The target was a CRISPR-associated protein from Bacillota.

Target sequence: MERCFLNHTNHPSDRWGKEQMRAASSYGVVEDLPFPAVLPGWTTEQVDALAAAYAARILDREPAAVLCQGESCYVFSLVTRLKAAGIPVLAACSERRVREREDEAGNIIRESQFCFVQFRGY

Starting nanobody, numbered sequentially along the chain: QVQLQESGGGLVQAGGSLRLSCAASGRTDDIYRMGWFRQAPGKEREFVAAVVVVIGLTYNADSVKGRFTISRDNAKNTVSLQMNSLKPEDTAVYYCAADLSGSADEEEWDYWGQGTQVTVSS

Modelled complex:
């Protein structure tokens, strides 16, 4: 069975640029596992239980690597568990680039765009 | 590709009880949370209660705490809302909803039922 690159973020892989897709595909077939909602009112114990449940599901998949970014307490708990089990866990590193475009009225619009640079290990 | 069907609505006197049920069918494997929303005439749809499927965590809106209890039957992919101590202000169309992505705000869950009317008379 071919191992996957597991995208555990709020950014679906069908929206990634070519460079990010190439980098992820070097690990394996890209699969999405959507990042869960972690509500601010939940306790530390509840967030940890959620991370433990997702860690078990991810480990059963035996991914080649996991991209994980999102709510800090959940991410810390999940990454700690996955790394302890020997799974590479990564973050996407991006840089802000400003681009200009013209709207329908002819105004120049300056917009921020985050461009992928690399995956970095936790 | 998930269908949700509510049942159990009706007319009840203040102080009474009602139990709503919601059956999920189709591709249900990836549901992160299921829950209930309600909308009274002339008001915005509001969150009522939800369960996070993988860990069984339930949570409620403050307005129904202590009166409404959400529960899930894993074997049947059903969610129930036990509504006790009903008040006239609980009158609304109640919608079952399911969320796959987990990161959407409360108003952007992925799948919605058609709704069931609950009317609480004084």
């Amino acid at each position: 069975m071919e191992r996957c690159f597991l995208n555990h973020t709020n950014h679906p892989s069908d929206r990634w640029g070519k460079e990010q897709m190439r980098a992820a595909s070097s690990y394996g077939v890209v699969e999405d596992l959507p990042f869960p909602a972690v509500l601010p009112g939940w306790t530390t114990e509840q967030v940890d239980a959620l991370a433990a449940a997702y860690a078990a599901r991810i480990l059963d998949r035996e991914p080649a690597a996991v991209l994980c970014q999102g709510e800090s307490c959940y991410v810390f708990s999940l990454v700690t568990r996955l790394k302890a089990a020997g799974i590479p866990v990564l973050a996407a590193c991006s840089e802000r680039r400003v681009r200009e475009r013209e709207d329908e009225a002819g105004n120049i619009i300056r917009e921020s765009q985050f461009c992928f640079v690399q995956f970095r290990g936790y | 590709q998930v269908q949700l069907q509510e049942s159990g609505g009706g007319l009840v006197q203040a102080g009474g009880s009602l139990r709503l049920s919601c059956a999920a069918s189709g591709r249900t494997d990836d549901i992160y949370r299921m829950g209930w929303f309600r909308q009274a005439p002339g008001k915005e749809r509001e969150f009522v209660a939800a369960v996070v499927v993988v860990i069984g965590l339930t949570y409620n809106a403050d307005s129904v705490k202590g009166r409404f209890t959400i529960s899930r039957d894993n074997a049947k992919n059903t969610v129930s809302l036990q509504m006790n101590s009903l008040k006239p202000e609980d009158t609304a169309v109640y919608y079952c909803a399911a969320d796959l992505s987990g990161s959407a705000d409360e108003e952007e869950w992925d799948y919605w039922g058609q709704g069931t009317q609950v009317t609480v008379s004084s």

All structures and binding effects described here were estimated by computation and would have to be confirmed by experiment.

## Mutant 1: Val54Ile

The first replacement, Val54Ile, lengthened a binder residue in CDR2 that rested against Ala53 in a target helix. The change was predicted to help binding, and this mutant became the working design. Ile54 kept the contact with Ala53 and also reached the target's Tyr54, so its extra methyl group probably covered more of the helix's nonpolar surface.

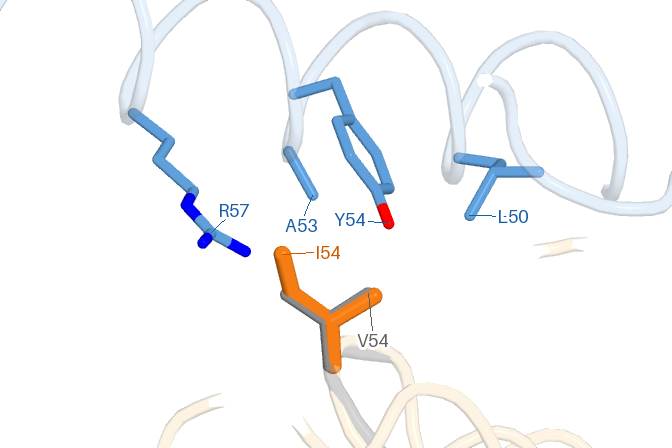
Val54Ile, with the old side chain in gray, the new one in orange and target residues Leu50, Ala53, Tyr54 and Arg57 in blue. These views use one predicted model apiece and draw its polar contacts as dashes; some don't hold up in repeat predictions, and the text doesn't count them.

## Mutant 2: Tyr32Arg and Gly102Gln

Tyr32Arg in CDR1 was combined with Gly102Gln in CDR3. Tyr32 lay against target Pro36, Ala37 and Tyr54 and hydrogen-bonded to the Ala37 backbone, while Gly102 grazed target Phe35, Pro36 and Ala37. The variant was expected to bind far less strongly than the working design and was discarded. It could not be placed reliably on the target. A charge in a largely nonpolar site or crowding at the former glycine could have been responsible.

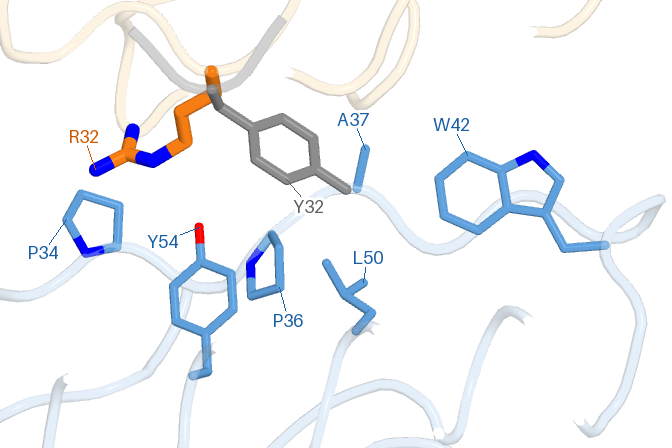
Tyr32Arg among target residues including Pro36, Ala37 and Tyr54.

## Mutant 3: Val52Tyr and Leu57Phe

Val52Tyr and Leu57Phe altered two CDR2 residues that both leaned on target Trp42, with Leu57 also meeting target Gln46. With these replacements, the predicted affinity fell steeply, and neither was kept. No dependable model of the complex emerged. The aromatic rings may have been too bulky for the space around Trp42, although their effects could not be separated.

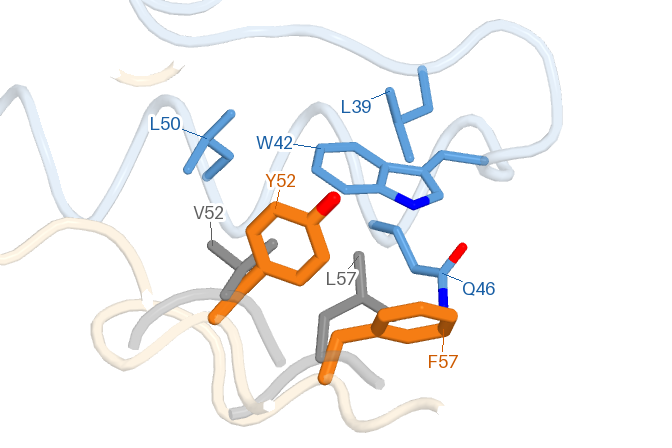
Val52Tyr and Leu57Phe with target Leu39, Trp42, Gln46 and Leu50.

## Mutant 4: Leu57Tyr and Gly102Val

Leu57Tyr replaced the leucine adjoining target Trp42 and Gln46, and Gly102Val added a side chain where the binder skirted the target loop from Phe35 to Ala37. The pair severely hurt modelled binding and was rejected. The binding geometry was left uncertain. Either a large ring beside Trp42 or a branched residue close to the target backbone could have obstructed the approach.

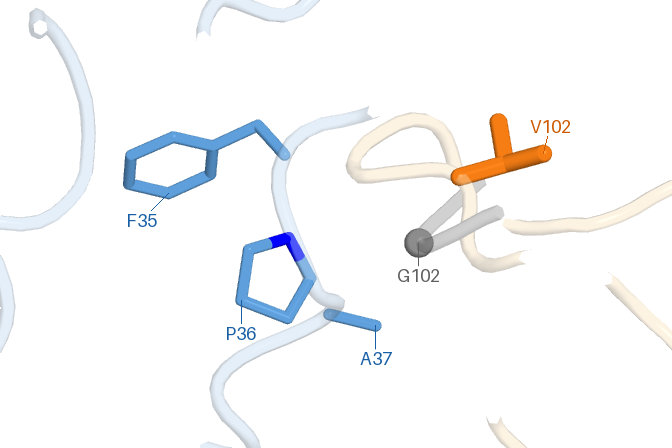
Gly102Val beside target Phe35, Pro36 and Ala37.

## Mutant 5: Tyr32Gly and Ile54Thr

Tyr32Gly removed the ring that contacted target Pro36, Ala37 and Tyr54, while Ile54Thr put a smaller, more polar residue against target Ala53 and Tyr54. The variant was predicted to bind much more weakly and was set aside. Gly32 had no lasting contact, and Thr54 retained only Tyr54. The binder's Asp30 and Arg33 now met target Pro34 and Ala37, respectively, but apparently could not make up for the lost nonpolar surface and hydrogen bond.

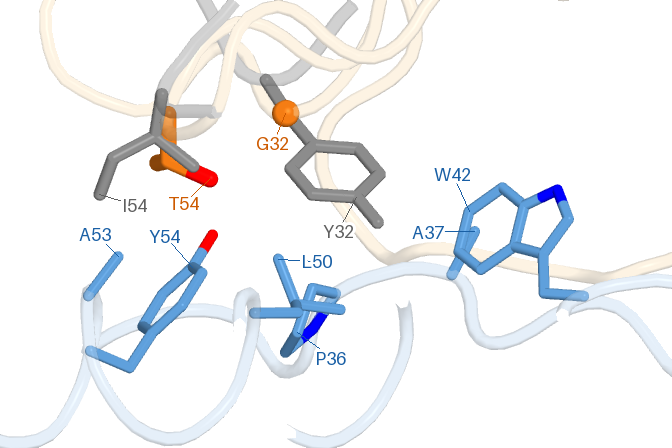
Tyr32Gly and Ile54Thr with target residues including Pro36, Ala37, Ala53 and Tyr54.

## Mutant 6: Tyr32Trp

Tyr32Trp enlarged the aromatic residue that bridged the target's Pro36 and Ala37 to its helical Tyr54. With tryptophan, the computed affinity dropped sharply, so tyrosine stayed. The mutant had no trustworthy placement on the target. Aromatic character alone seemed insufficient, perhaps because the indole neither fitted the same space nor reproduced the hydrogen bond to Ala37.

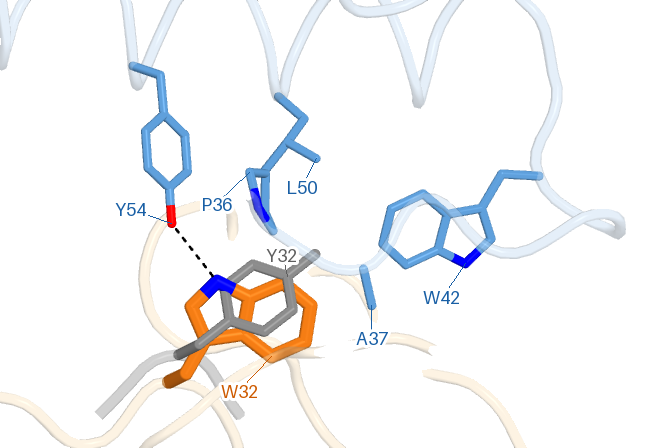
Tyr32Trp with target Pro36, Ala37, Trp42, Leu50 and Tyr54.

## Mutant 7: Leu57Val

Leu57Val shortened the CDR2 side chain that touched target Trp42 and Gln46. The change was predicted to hurt binding greatly and was not retained. The new contacts could not be established. Valine is hydrophobic too, but it branches nearer the backbone and probably lacked the reach and shape of leucine.

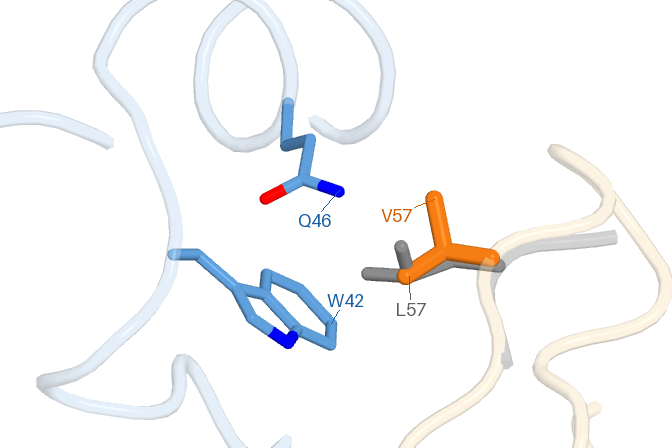
Leu57Val next to target Trp42 and Gln46.

## Mutant 8: Ser103Ile

Ser103Ile replaced a small polar CDR3 residue that brushed target Ala37. The variant was expected to bind less strongly, and serine was kept. Ile103 made only a glancing contact with target Asn10. The larger hydrophobic group seemed to find no nonpolar surface against which to bury itself.

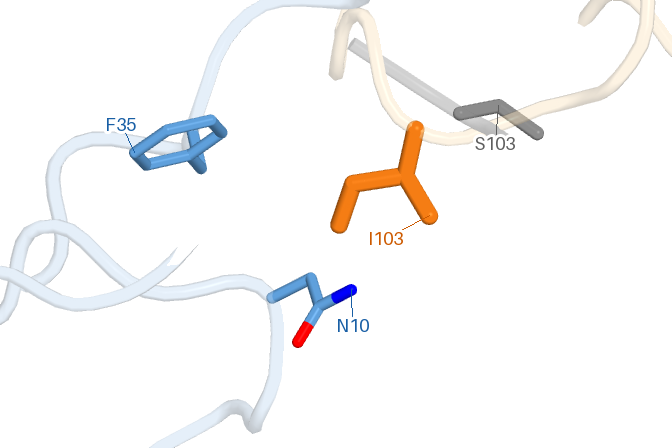
Ser103Ile near target Asn10 and Phe35.

## Mutant 9: Asp110Ser

Asp110Ser removed a negative charge from a CDR3 position with no persistent target contact. With this replacement, the predicted affinity stayed about where it was, and the working design was unchanged. Ser110 also remained clear of the target, suggesting that the charge mattered little to the interface.

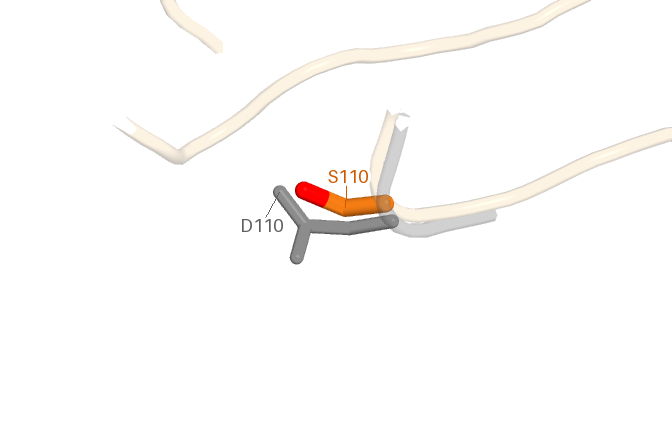
Asp110Ser, with no target residue near enough to be drawn.

## Mutant 10: Val52Leu

Val52Leu extended the CDR2 valine that sat against target Trp42. The change did great harm to computed binding and was dropped. No reliable bound arrangement was found. Together with the mutant containing Val52Tyr, this suggested a tight space that suited a compact side chain and tolerated little extra length.

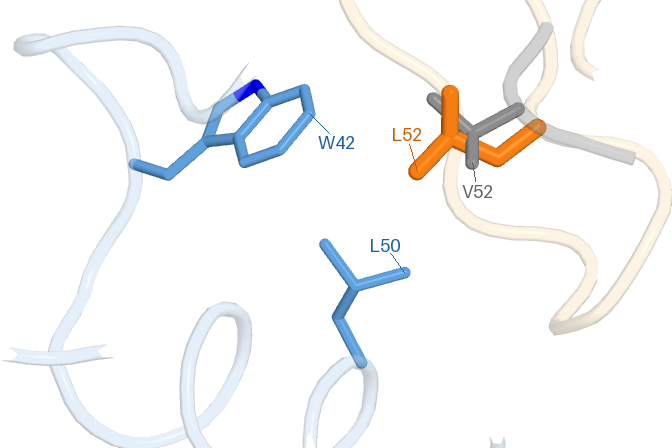
Val52Leu with target Trp42 and Leu50.

## Mutant 11: Ser101Gly

Ser101Gly removed the side chain of a CDR3 residue in light contact with target Pro34 and Phe35. The variant was predicted to bind more strongly and became the working design, carrying both Ile54 and Gly101. Glycine touched the same target residues just as lightly, so the contacts did not explain the gain. Its greater backbone freedom may have let CDR3 settle more comfortably along the target loop.

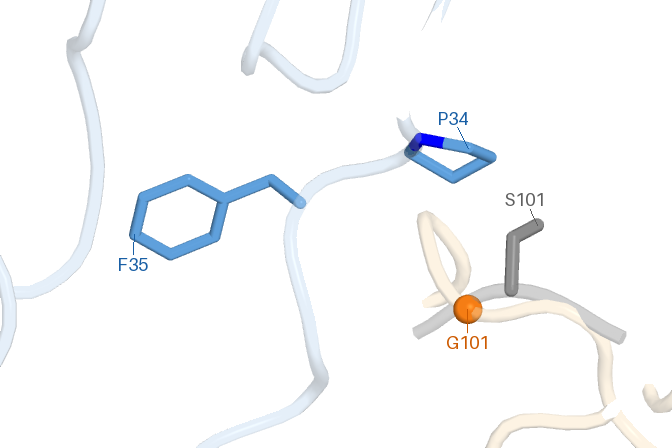
Ser101Gly beside target Pro34 and Phe35.

## Mutant 12: Ala104Gly

Ala104Gly introduced another glycine into CDR3, at a position without stable target contact. With this replacement, the modelled affinity was essentially that of the working design, and alanine was retained. Gly104 did not engage the target either. Added flexibility therefore did not appear to be a general advantage in this loop.

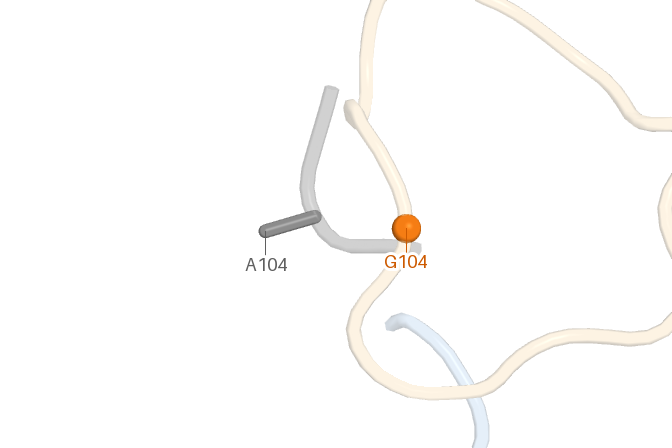
Ala104Gly, with the previous binder superimposed on the new pose and no target residue close enough to show.

## Mutant 13: Tyr32Val

Tyr32Val put a small aliphatic residue in place of the tyrosine that met target Pro36, Ala37 and Tyr54. The change hurt predicted binding and was not adopted. Val32 held on to Pro36 but lost the other contacts and the hydrogen bond, while the binder's Arg33 came against Ala37. Valine probably fitted the site but filled only part of it, which would account for a milder loss than with tryptophan.

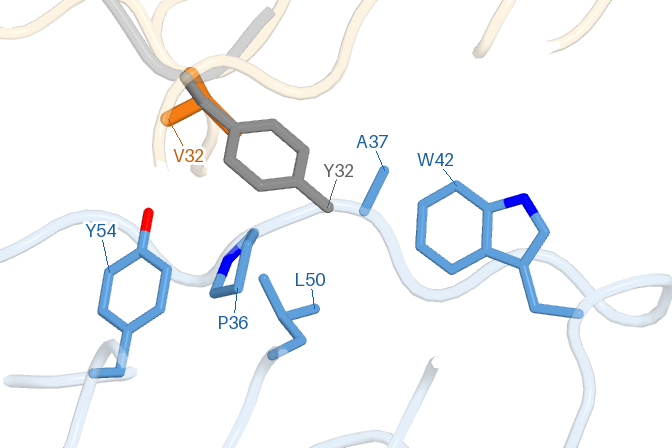
Tyr32Val with target Pro36, Ala37, Trp42, Leu50 and Tyr54.

## Mutant 14: Leu100Arg

Leu100Arg placed a positive charge at a CDR3 position that only skimmed target Pro34. The variant was expected to bind about as strongly as the working design and was not carried forward. Arg100 had the same marginal contact. The tolerance of such different side chains suggested that this position faced mostly away from the target.

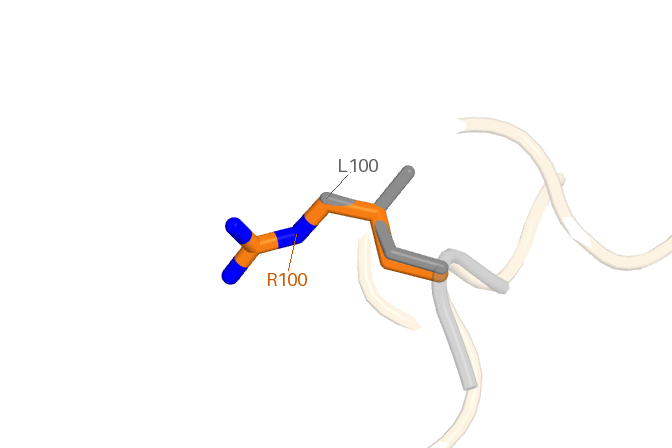
Leu100Arg, with no target residue within drawing distance.

## Mutant 15: Leu57Asn

Leu57Asn exchanged the leucine against target Trp42 and Gln46 for a polar residue of similar size. With asparagine, the computed affinity fell a long way, and leucine again remained. The complex could not be modelled with confidence. An amide is costly to bury against a tryptophan ring, and the replacements at this position together implied a need for both the hydrophobicity and the shape of leucine.

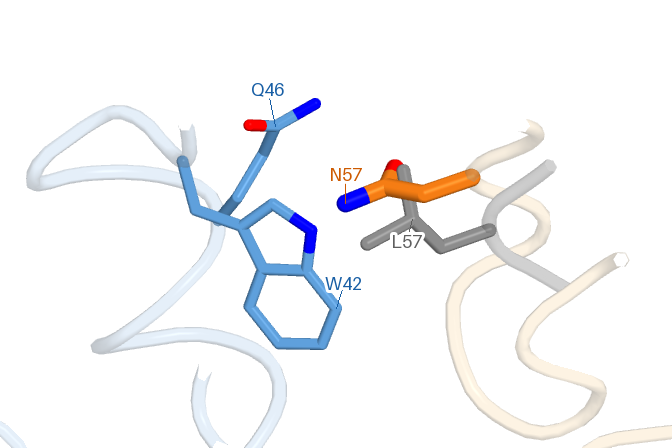
Leu57Asn next to target Trp42 and Gln46.

## Mutant 16: Glu106Leu and Asp110Ser

Glu106Leu and Asp110Ser removed two acidic groups from CDR3. Glu106 had just reached target Leu39, whereas Asp110 had no sustained contact. The double change was predicted to help binding, and both replacements entered the working design. Leu106 settled against target Ala37 and Leu39, the binder's Ser103 gained a backbone hydrogen bond to target Asn10, and Ser110 stayed off the interface. Because Asp110Ser alone had been neutral in an earlier background, the gain probably came from Leu106, which offered a nonpolar partner to a nonpolar stretch of the target.

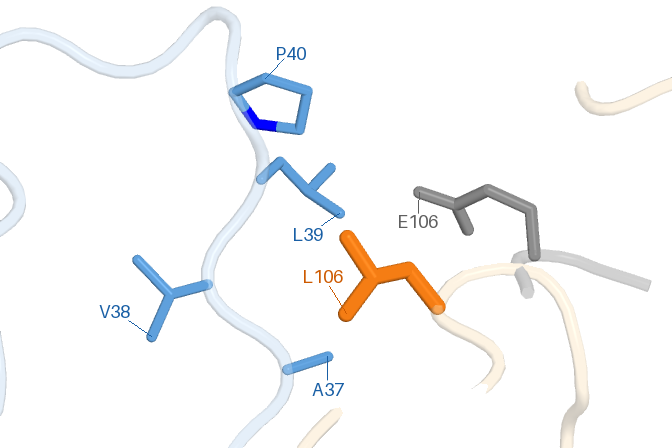
Glu106Leu with target Ala37, Val38, Leu39 and Pro40, the previous binder being superimposed on the new pose.

## Mutant 17: Asp99Asn and Gly101Lys

Asp99Asn neutralised a CDR3 residue that brushed target Ala37, and Gly101Lys added a long, charged side chain where glycine grazed target Pro34 and Phe35. The variant was predicted to bind far less strongly and was rejected. Its position on the target was unresolved. Lysine may have undone the loop conformation allowed by glycine, or Asp99 may have supported the loop, but the pair did not distinguish these possibilities.

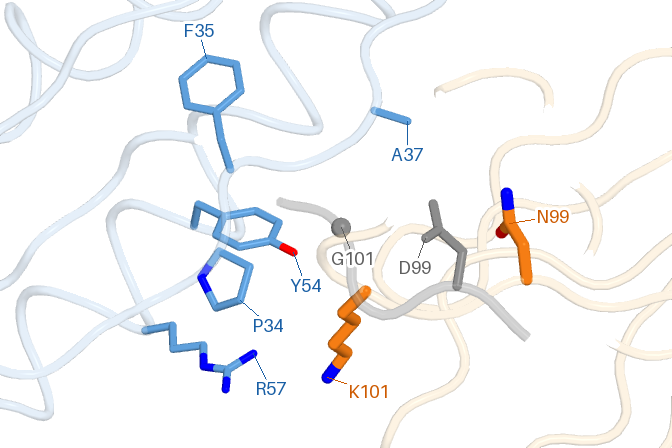
Asp99Asn and Gly101Lys with target Pro34, Phe35, Ala37, Tyr54 and Arg57.

## The resulting design

The best design was mutant 16, which carried Val54Ile, Ser101Gly, Glu106Leu and Asp110Ser. It was predicted to bind far better than the starting nanobody, and its interface was modelled with confidence.

Final sequence: QVQLQESGGGLVQAGGSLRLSCAASGRTDDIYRMGWFRQAPGKEREFVAAVVVIIGLTYNADSVKGRFTISRDNAKNTVSLQMNSLKPEDTAVYYCAADLGGSADLEEWSYWGQGTQVTVSS

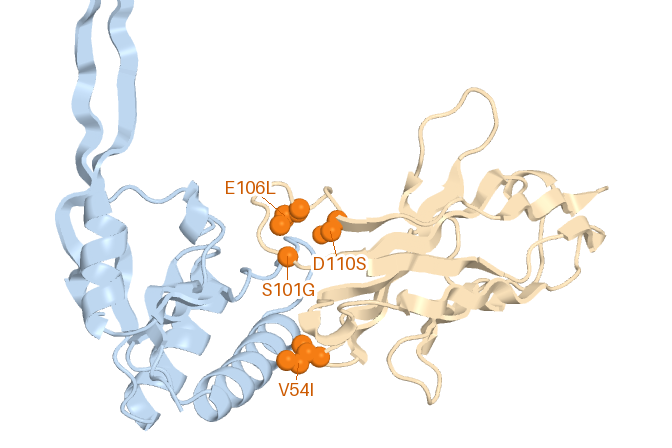
The final complex, with the target in pale blue, the binder in pale orange and the side chains that differ from the start as orange spheres.

The predictions favored a closely fitted, mostly nonpolar surface over the target's loop from Phe35 to Trp42 and the adjoining helix. In CDR1 they favored tyrosine at position 32, which in the final model contacted target Pro36, Ala37, Leu50 and Tyr54 and hydrogen-bonded to the Ala37 backbone. In CDR2 they favored compact Val52 and longer Leu57 against target Trp42, with Ile54 spanning target Ala53 and Tyr54. The binder's Ile55 covered target Leu50, and its Tyr59 met target Leu39 and Trp42, although neither was varied.

In CDR3, the models favored small residues at positions 101 to 103, where Gly102 formed a hydrogen bond between its backbone and that of target Phe35, and Ser103 made a backbone hydrogen bond to target Asn10. They also appeared to favor a hydrophobic residue at binder position 106, beside target Ala37 and Leu39. Binder positions 100, 104 and 110 were indifferent to the replacements tried. The predictions argued against bulky side chains at positions 101 to 103 and against changing the size, shape or polarity of Tyr32, Val52 or Leu57, where even conservative replacements carried a large computed cost.